# Substitutions in a minibinder against an alphaproteobacterial endonuclease

The target is an endonuclease from Alphaproteobacteria, or possibly one domain of it.

Target sequence: MFFFVGRYFTYMLASACNGTLYVGVTNDLERRVWEHRNGYIKGFTSRYGVCRLVWFEVHDDISETILREKRIKRWRRDWKKALIEEDNPHWADLYPDLVPGESAAPERLSARRPSQG

Starting binder sequence: SRAEERRRWRARLEEAAKPVRTRRELREAIARVFAEIRAEGRSTEGLGTSRLYIRLLKRVPDDAAQ

Predicted structure:
Amino acid sequence: MFFFVGRYFTYMLASACNGTLYVGVTNDLERRVWEHRNGYIKGFTSRYGVCRLVWFEVHDDISETILREKRIKRWRRDWKKALIEEDNPHWADLYPDLVPGESAAPERLSARRPSQG
Amino acid sequence: SRAEERRRWRARLEEAAKPVRTRRELREAIARVFAEIRAEGRSTEGLGTSRLYIRLLKRVPDDAAQ
């Protein structure tokens, strides 16, 4: 396939501005966040509505991505907040910016499963 | 310093992204810059963060939606 360039993401979801945080890793950020938002991933995020994408970072190496996730998970909350707020001071939902043609007010979030493209 | 190195590498990403027309080309441009960083023995940590990555995506014509 054409992805010999590894594309990995460490990311954070929030329940709201200054809300509960979840840290994860994926090789398909759009699809993974869509799955969280639509409740296809059972557990913490679906139970507490932790689905707003507030921060992420792209990497080309899976070991580096996992190490980043592990470090961030151990950080105190104020360090996680500082990391988010460096690029996203208002904790805006970044998901619409990843989906082609979507507006900042995505009223139809559950209407379509992300395709491979 | 690490902050200065990050600024330099982020500038390289911006430069490499200028000619891209598609998301595939953006991915490839990012990969080329990451390869340069690794050739210098450095990590890509902190480079492709939310703001920068989204800015680069928004410069690409929307070939997935159009």

Every structure and binding effect here is computed, not measured.

## Trial 1

In the binder's second helix, R27 lies against the like-charged target R7, and F34 against target V58, H59 and D60. What do R to H at position 27 and F to L at position 34 do to the predicted strength of the complex?

They strengthen it, and this variant becomes the parent sequence, the best so far and the basis for further substitutions. H27 makes no consistent contact here, L34 keeps the phenylalanine's partners, and binder I30 and R38 gain contacts. Less charge repulsion or a better fit for leucine could be responsible; the trial cannot separate them.

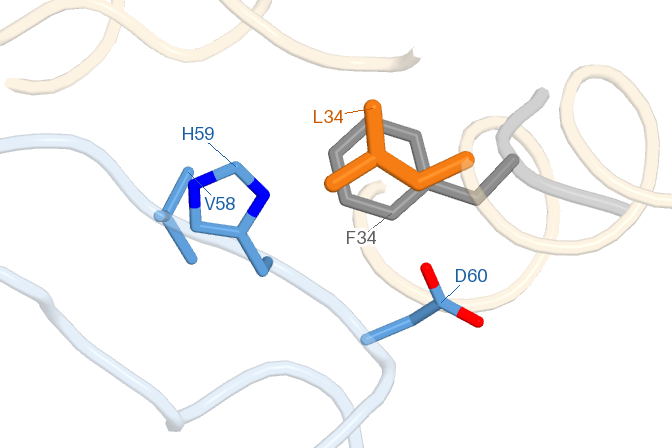
F to L at position 34 beside target V58, H59 and D60, with the old side chain gray, the new one orange and target residues blue. Throughout, dashed lines are the polar contacts of just the one model drawn; the text follows the consensus of the predictions, so the two can differ.

## Trial 2

Binder A31, in the second helix, rests against target V5. Is A to D at position 31 predicted to favour binding or disfavour it?

It strongly disfavours it, so the parent sequence stays. D31 touches target V5 and R7, but hydrogen bonds to target H59 and D87 disappear elsewhere. Confining a carboxylate beside a valine, near the acidic target D60, is probably costly.

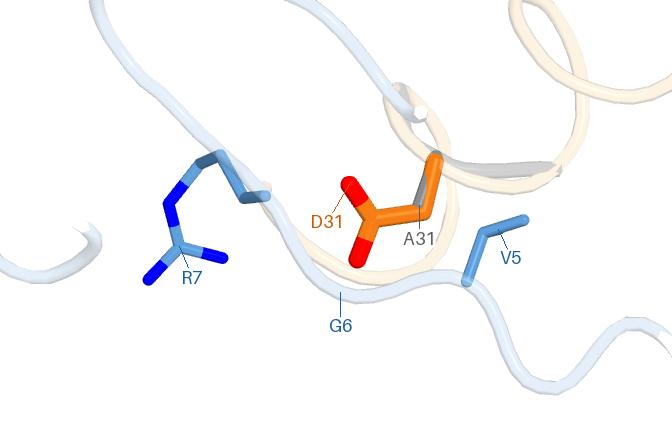
A to D at position 31 near target V5, G6 and R7, with the old binder overlaid on the new pose.

## Trial 3

Binder L57, in the third helix, makes a hydrophobic contact with target L98. What verdict would you give L to H at position 57 for predicted binding?

Neutral; binding is about flat, and the substitution is dropped. H57 has no lasting contact, while binder R38 gains a salt bridge to target D61 amid other shifts. The leucine contact seems dispensable.

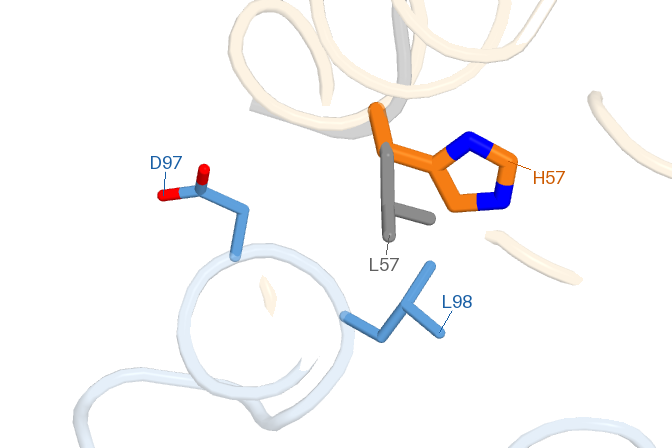
L to H at position 57 near target D97 and L98.

## Trial 4

Binder S50, at the start of the third helix, nestles against target F56 and shares a backbone hydrogen bond with it. Is this binder improved by S to L at position 50?

It appears not; predicted binding worsens sharply, and serine stays. No reliable arrangement of the complex emerges. Leucine is probably too bulky where the two backbones approach so closely.

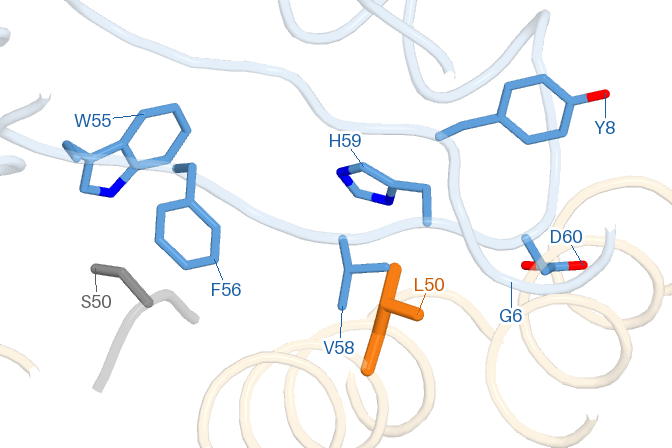
S to L at position 50 near target W55, F56 and V58, with the variant overlaid on the earlier pose.

## Trial 5

Binder R38, in the second helix, forms salt bridges with target D60 and E64. Binder Y53, in the third, lies against target F9, F56 and L98. With R to W at position 38 and Y to I at position 53, is the variant expected to keep, gain or lose binding?

It is likely to lose much of it, so neither is kept. Its placement on the target becomes uncertain. Tryptophan cannot form salt bridges, and isoleucine lacks tyrosine's broad ring; either loss could be to blame.

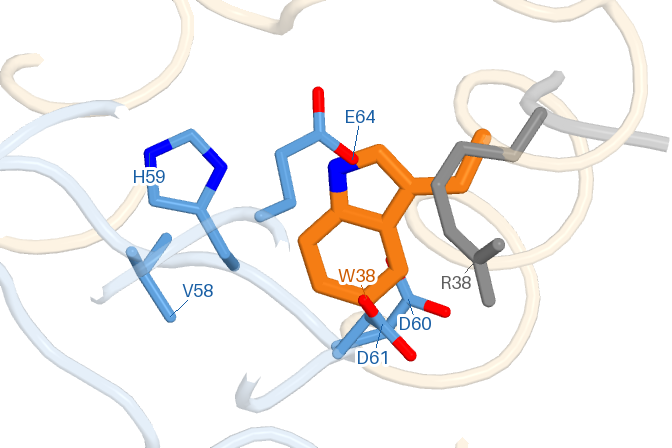
R to W at position 38 near target D60, D61 and E64, with the variant overlaid on the earlier pose.

## Trial 6

Binder E45, in the loop between the second and third helices, forms salt bridges with target R68 and R71. True or false: compared with the parent sequence, E to L at position 45 changes predicted binding very little.

False; binding deteriorates, and glutamate stays. L45 still touches target R68, but the salt bridges are gone, as are binder contacts with target V58 and D60. This basic patch apparently rewards a negative charge.

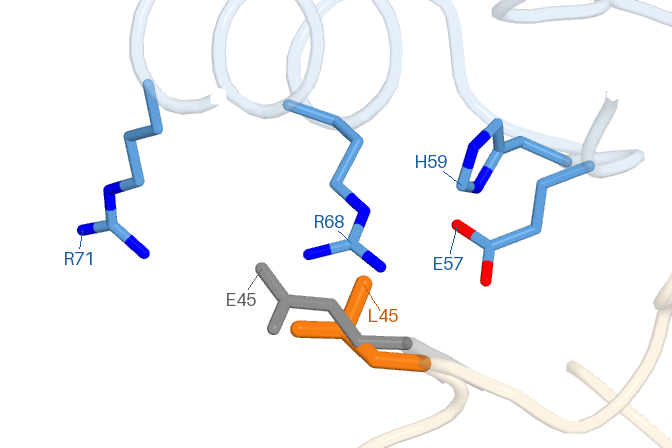
E to L at position 45 near target R68 and R71.

## Trial 7

Binder K58, in the third helix, forms a salt bridge with target D97, while binder D62, in the tail, has no regular partner. What do K to A at position 58 and D to P at position 62 do to the modelled strength of the complex?

Nothing notable, and the parent sequence stands. Neither new residue engages the target consistently. The lost salt bridge may be worth little because it lies near the interface's edge, where water competes.

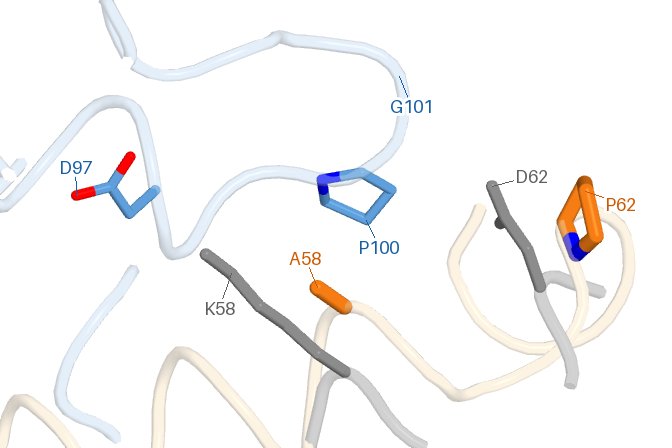
K to A at position 58 and D to P at position 62 near target D97, P100 and G101.

## Trial 8

Binder D62 again starts without a stable target contact. Does D to N at position 62 favour predicted binding or disfavour it?

Neither, it seems, so aspartate remains. N62 is equally unengaged, suggesting that charge here matters little.

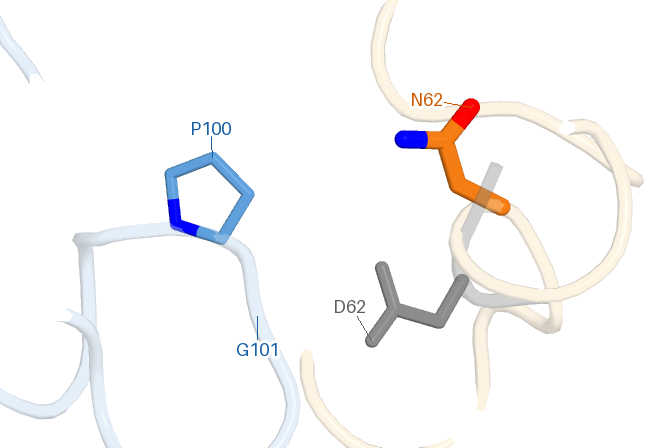
D to N at position 62 near target P100 and G101.

## Trial 9

Binder T44, in the connecting loop, hydrogen bonds to target H59 and E64. What is your verdict on T to V at position 44 for computed binding?

Neutral; binding hardly moves, and threonine is retained. V44, similar in shape but lacking the hydroxyl, only grazes target H59. The threonine's hydrogen bonds come and go in other trials, so they are probably secondary.

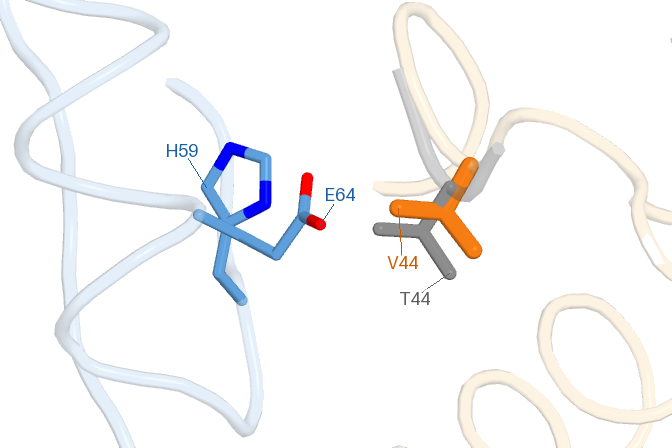
T to V at position 44 near target H59 and E64.

## Trial 10

Binder A65, near the end of the tail, makes no persistent target contact. Is the binder improved by A to V at position 65?

It appears not; predicted binding is essentially unchanged, and the parent sequence stays. V65 also finds no partner, so its extra bulk presumably has nothing to act on.

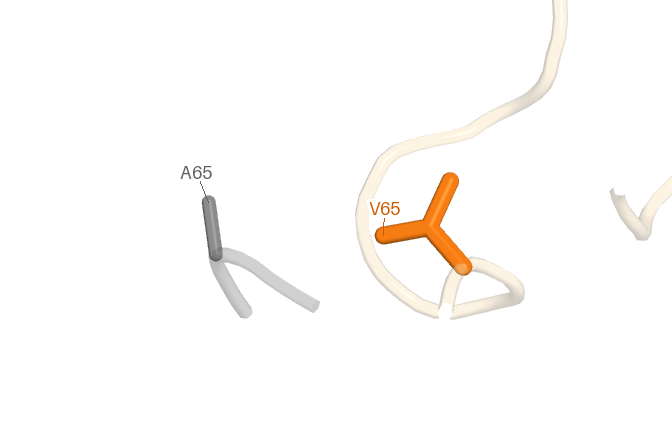
A to V at position 65, with the old binder overlaid on the new pose and no target residue close enough to draw.

## Trial 11

Binder G48, in the connecting loop, shares a backbone hydrogen bond with V58 on a target strand. Would you expect the variant with G to A at position 48 to keep, gain or lose binding?

It is likely to gain binding, and it becomes the parent sequence. A48 preserves the hydrogen bond and adds side-chain contact with target V58, which binder Y53 now touches too. The methyl group plausibly fills a small gap and stiffens the loop.

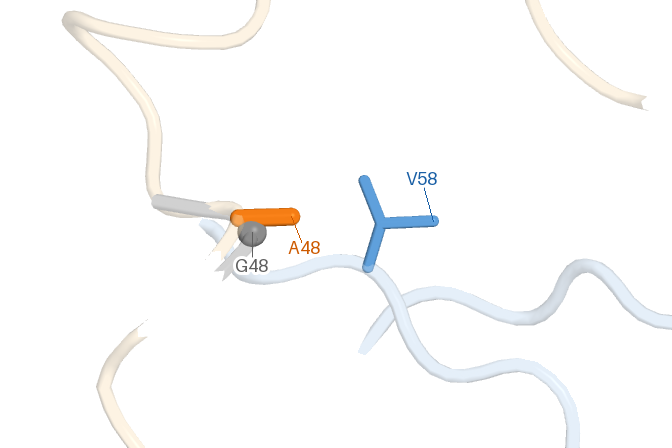
G to A at position 48 beside target V58.

## Trial 12

In the current parent sequence, binder H27 lies against target R7 and hydrogen bonds to it. True or false: H to F at position 27 makes little difference to predicted binding.

True, and histidine stays. F27 gives up the hydrogen bond but touches target R7, F9 and V58, while contacts with target H59, D60 and D61 slip elsewhere. These gains and losses may cancel.

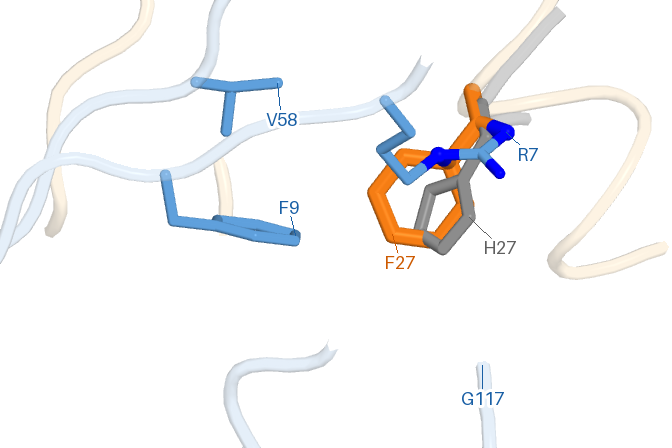
H to F at position 27 near target R7, F9 and V58.

## Trial 13

Binder R38 forms a salt bridge with target D60 and touches D61 and E64; binder A48 sits against target V58. What do R to K at position 38 and A to V at position 48 do to the complex's predicted strength?

Very little, so neither is carried forward. K38 forms salt bridges with target D60 and E64, and V48 retains the alanine's interactions. Both substitutions conserve the local chemistry, which likely explains the tolerance.

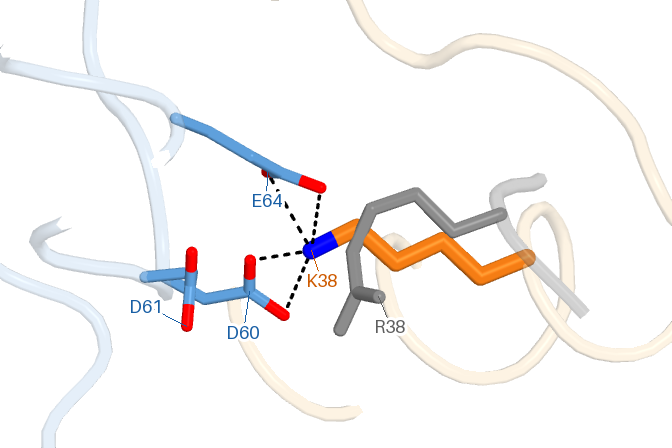
R to K at position 38 near target D60, D61 and E64.

## Trial 14

In the binder's second helix, R24 has no fixed partner and A31 now only brushes target G6 and D60. Do R to F at position 24 and A to S at position 31 favour modelled binding or disfavour it?

Neither, it seems; the parent sequence is unchanged. F24 reaches target F2 and S31 hydrogen bonds to the backbone of target G6, while binder R51 loses a hydrogen bond to target D87. New contacts evidently need not bring a net benefit.

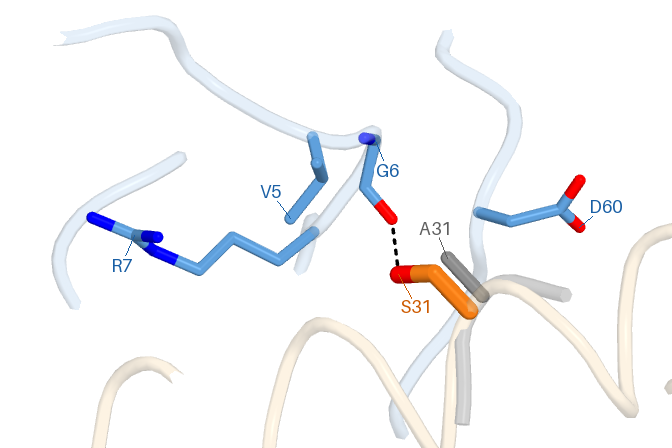
A to S at position 31 near target V5, G6, R7 and D60.

## Trial 15

Binder A31 lightly touches target G6 and D60. Binder T49, in the connecting loop, lies against target E57 and hydrogen bonds to D87. How would you judge A to Y at position 31 with T to K at position 49 for predicted binding?

Very unfavourable; binding falls steeply, and both are discarded. Y31 contacts target V5, G6 and D60, while K49 trades the hydrogen bond for a salt bridge with target E86. These contacts do not explain the drop, though either larger side chain might crowd the interface.

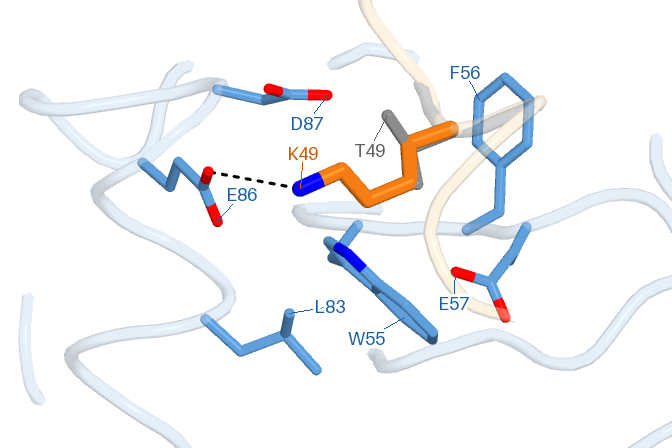
T to K at position 49 near target E57, E86 and D87.

## Trial 16

Binder L57 touches target L98 from within the third helix. Does L to P at position 57 improve this binder?

It appears not; predicted binding is far worse, with no dependable placement on the target, and leucine stays. Since histidine is tolerated here, the likely cause is proline disrupting the helix that presents binder Y53 and I54.

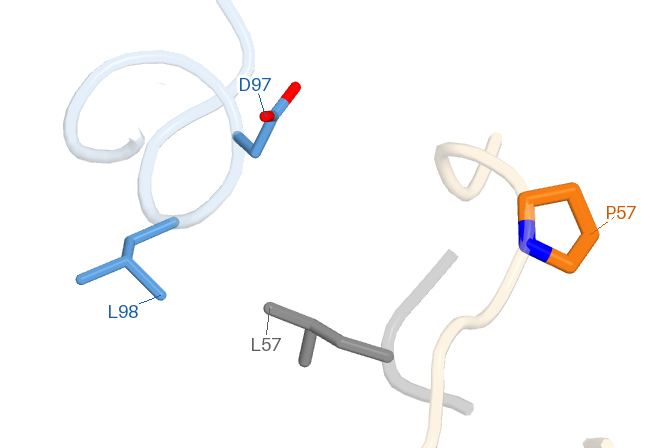
L to P at position 57 near target D97 and L98, with the variant overlaid on the earlier pose.

## Trial 17

Binder A31 sits just within reach of target G6 and D60. Is the variant with A to V at position 31 expected to keep, gain or lose binding?

It is likely to keep it, without displacing the parent sequence. V31 rests against target R7 and D60. Together with the serine result, this suggests room for small, uncharged side chains.

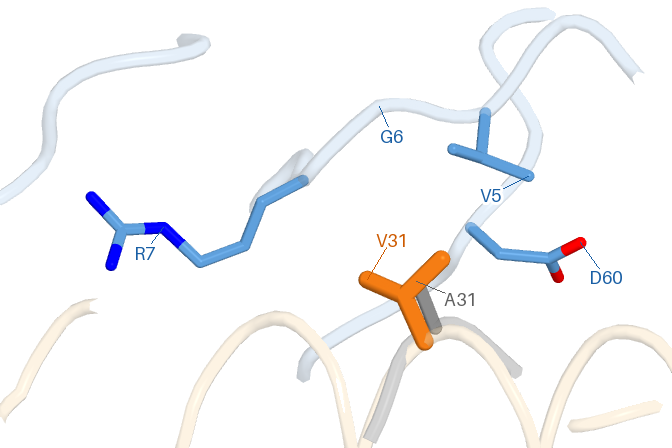
A to V at position 31 near target V5, G6, R7 and D60.

## Trial 18

Binder R38 faces target D60, D61 and E64, and the backbone of binder G46, in the connecting loop, hydrogen bonds to target E57. True or false: R to E at position 38 with G to A at position 46 leaves predicted binding much as it is.

False; binding deteriorates severely, and neither is kept. The complex has no trustworthy predicted arrangement. Glutamate may be repelled by the acidic patch, or alanine may strain a turn that needs glycine; neither substitution is tested alone.

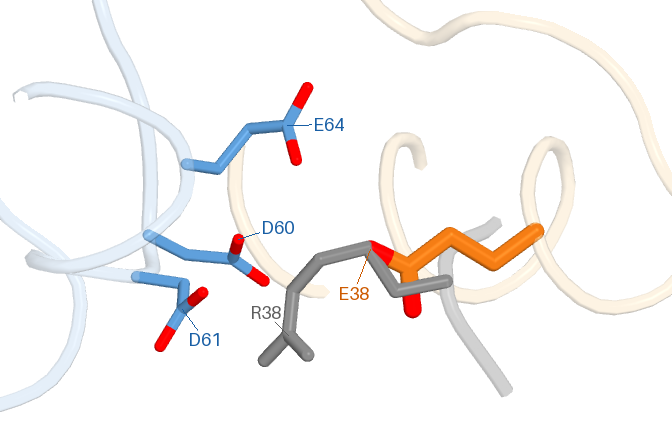
R to E at position 38 near target D60, D61 and E64.

## The best design

The best design comes from trial 11 and carries R to H at position 27, F to L at position 34 and G to A at position 48. It is predicted to bind far better than the starting binder, with a confidently modelled interface.

Its sequence: SRAEERRRWRARLEEAAKPVRTRRELHEAIARVLAEIRAEGRSTEGLATSRLYIRLLKRVPDDAAQ

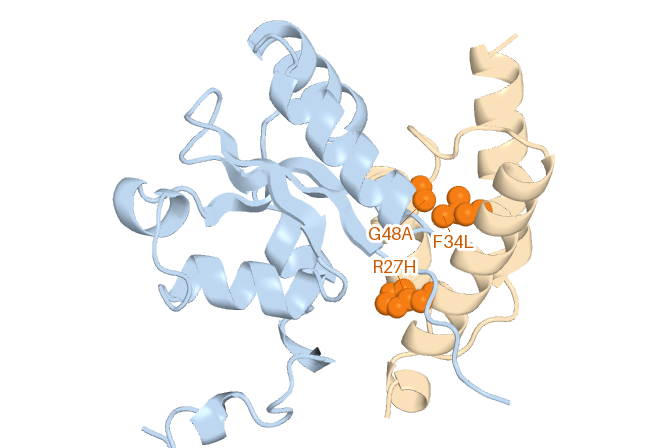
The whole final complex, with the target pale blue, the binder pale orange and side chains that differ from the start as orange spheres.

## What this target wants from a binder

The predictions favour a binder that hugs the target strand from F56 to V58, with backbone hydrogen bonds from binder positions 46, 48 and 50. Alanine at 48 beats glycine, and the small serine at 50 far outperforms leucine. Binder Y53 and I54 cover the adjoining hydrophobic surface around target F56, L94 and L98, though neither is tested alone.

They also favour complementary charges: glutamate at binder position 45 for target R68 and R71, and probably arginine or lysine at 38 for target D60 and E64. Histidine or phenylalanine suits position 27 beside target R7, leucine works at 34, and 31 accepts small, uncharged residues. Binder positions 44, 58, 62 and 65 tolerate the substitutions tried.

The features to avoid, on these predictions, are aspartate at binder position 31, bulk at 50, loss of the charge at 45 and proline within the third helix. Tyrosine at 31, tryptophan or glutamate at 38, alanine at 46, lysine at 49 and isoleucine at 53 remain suspect, but each is seen only in a pair.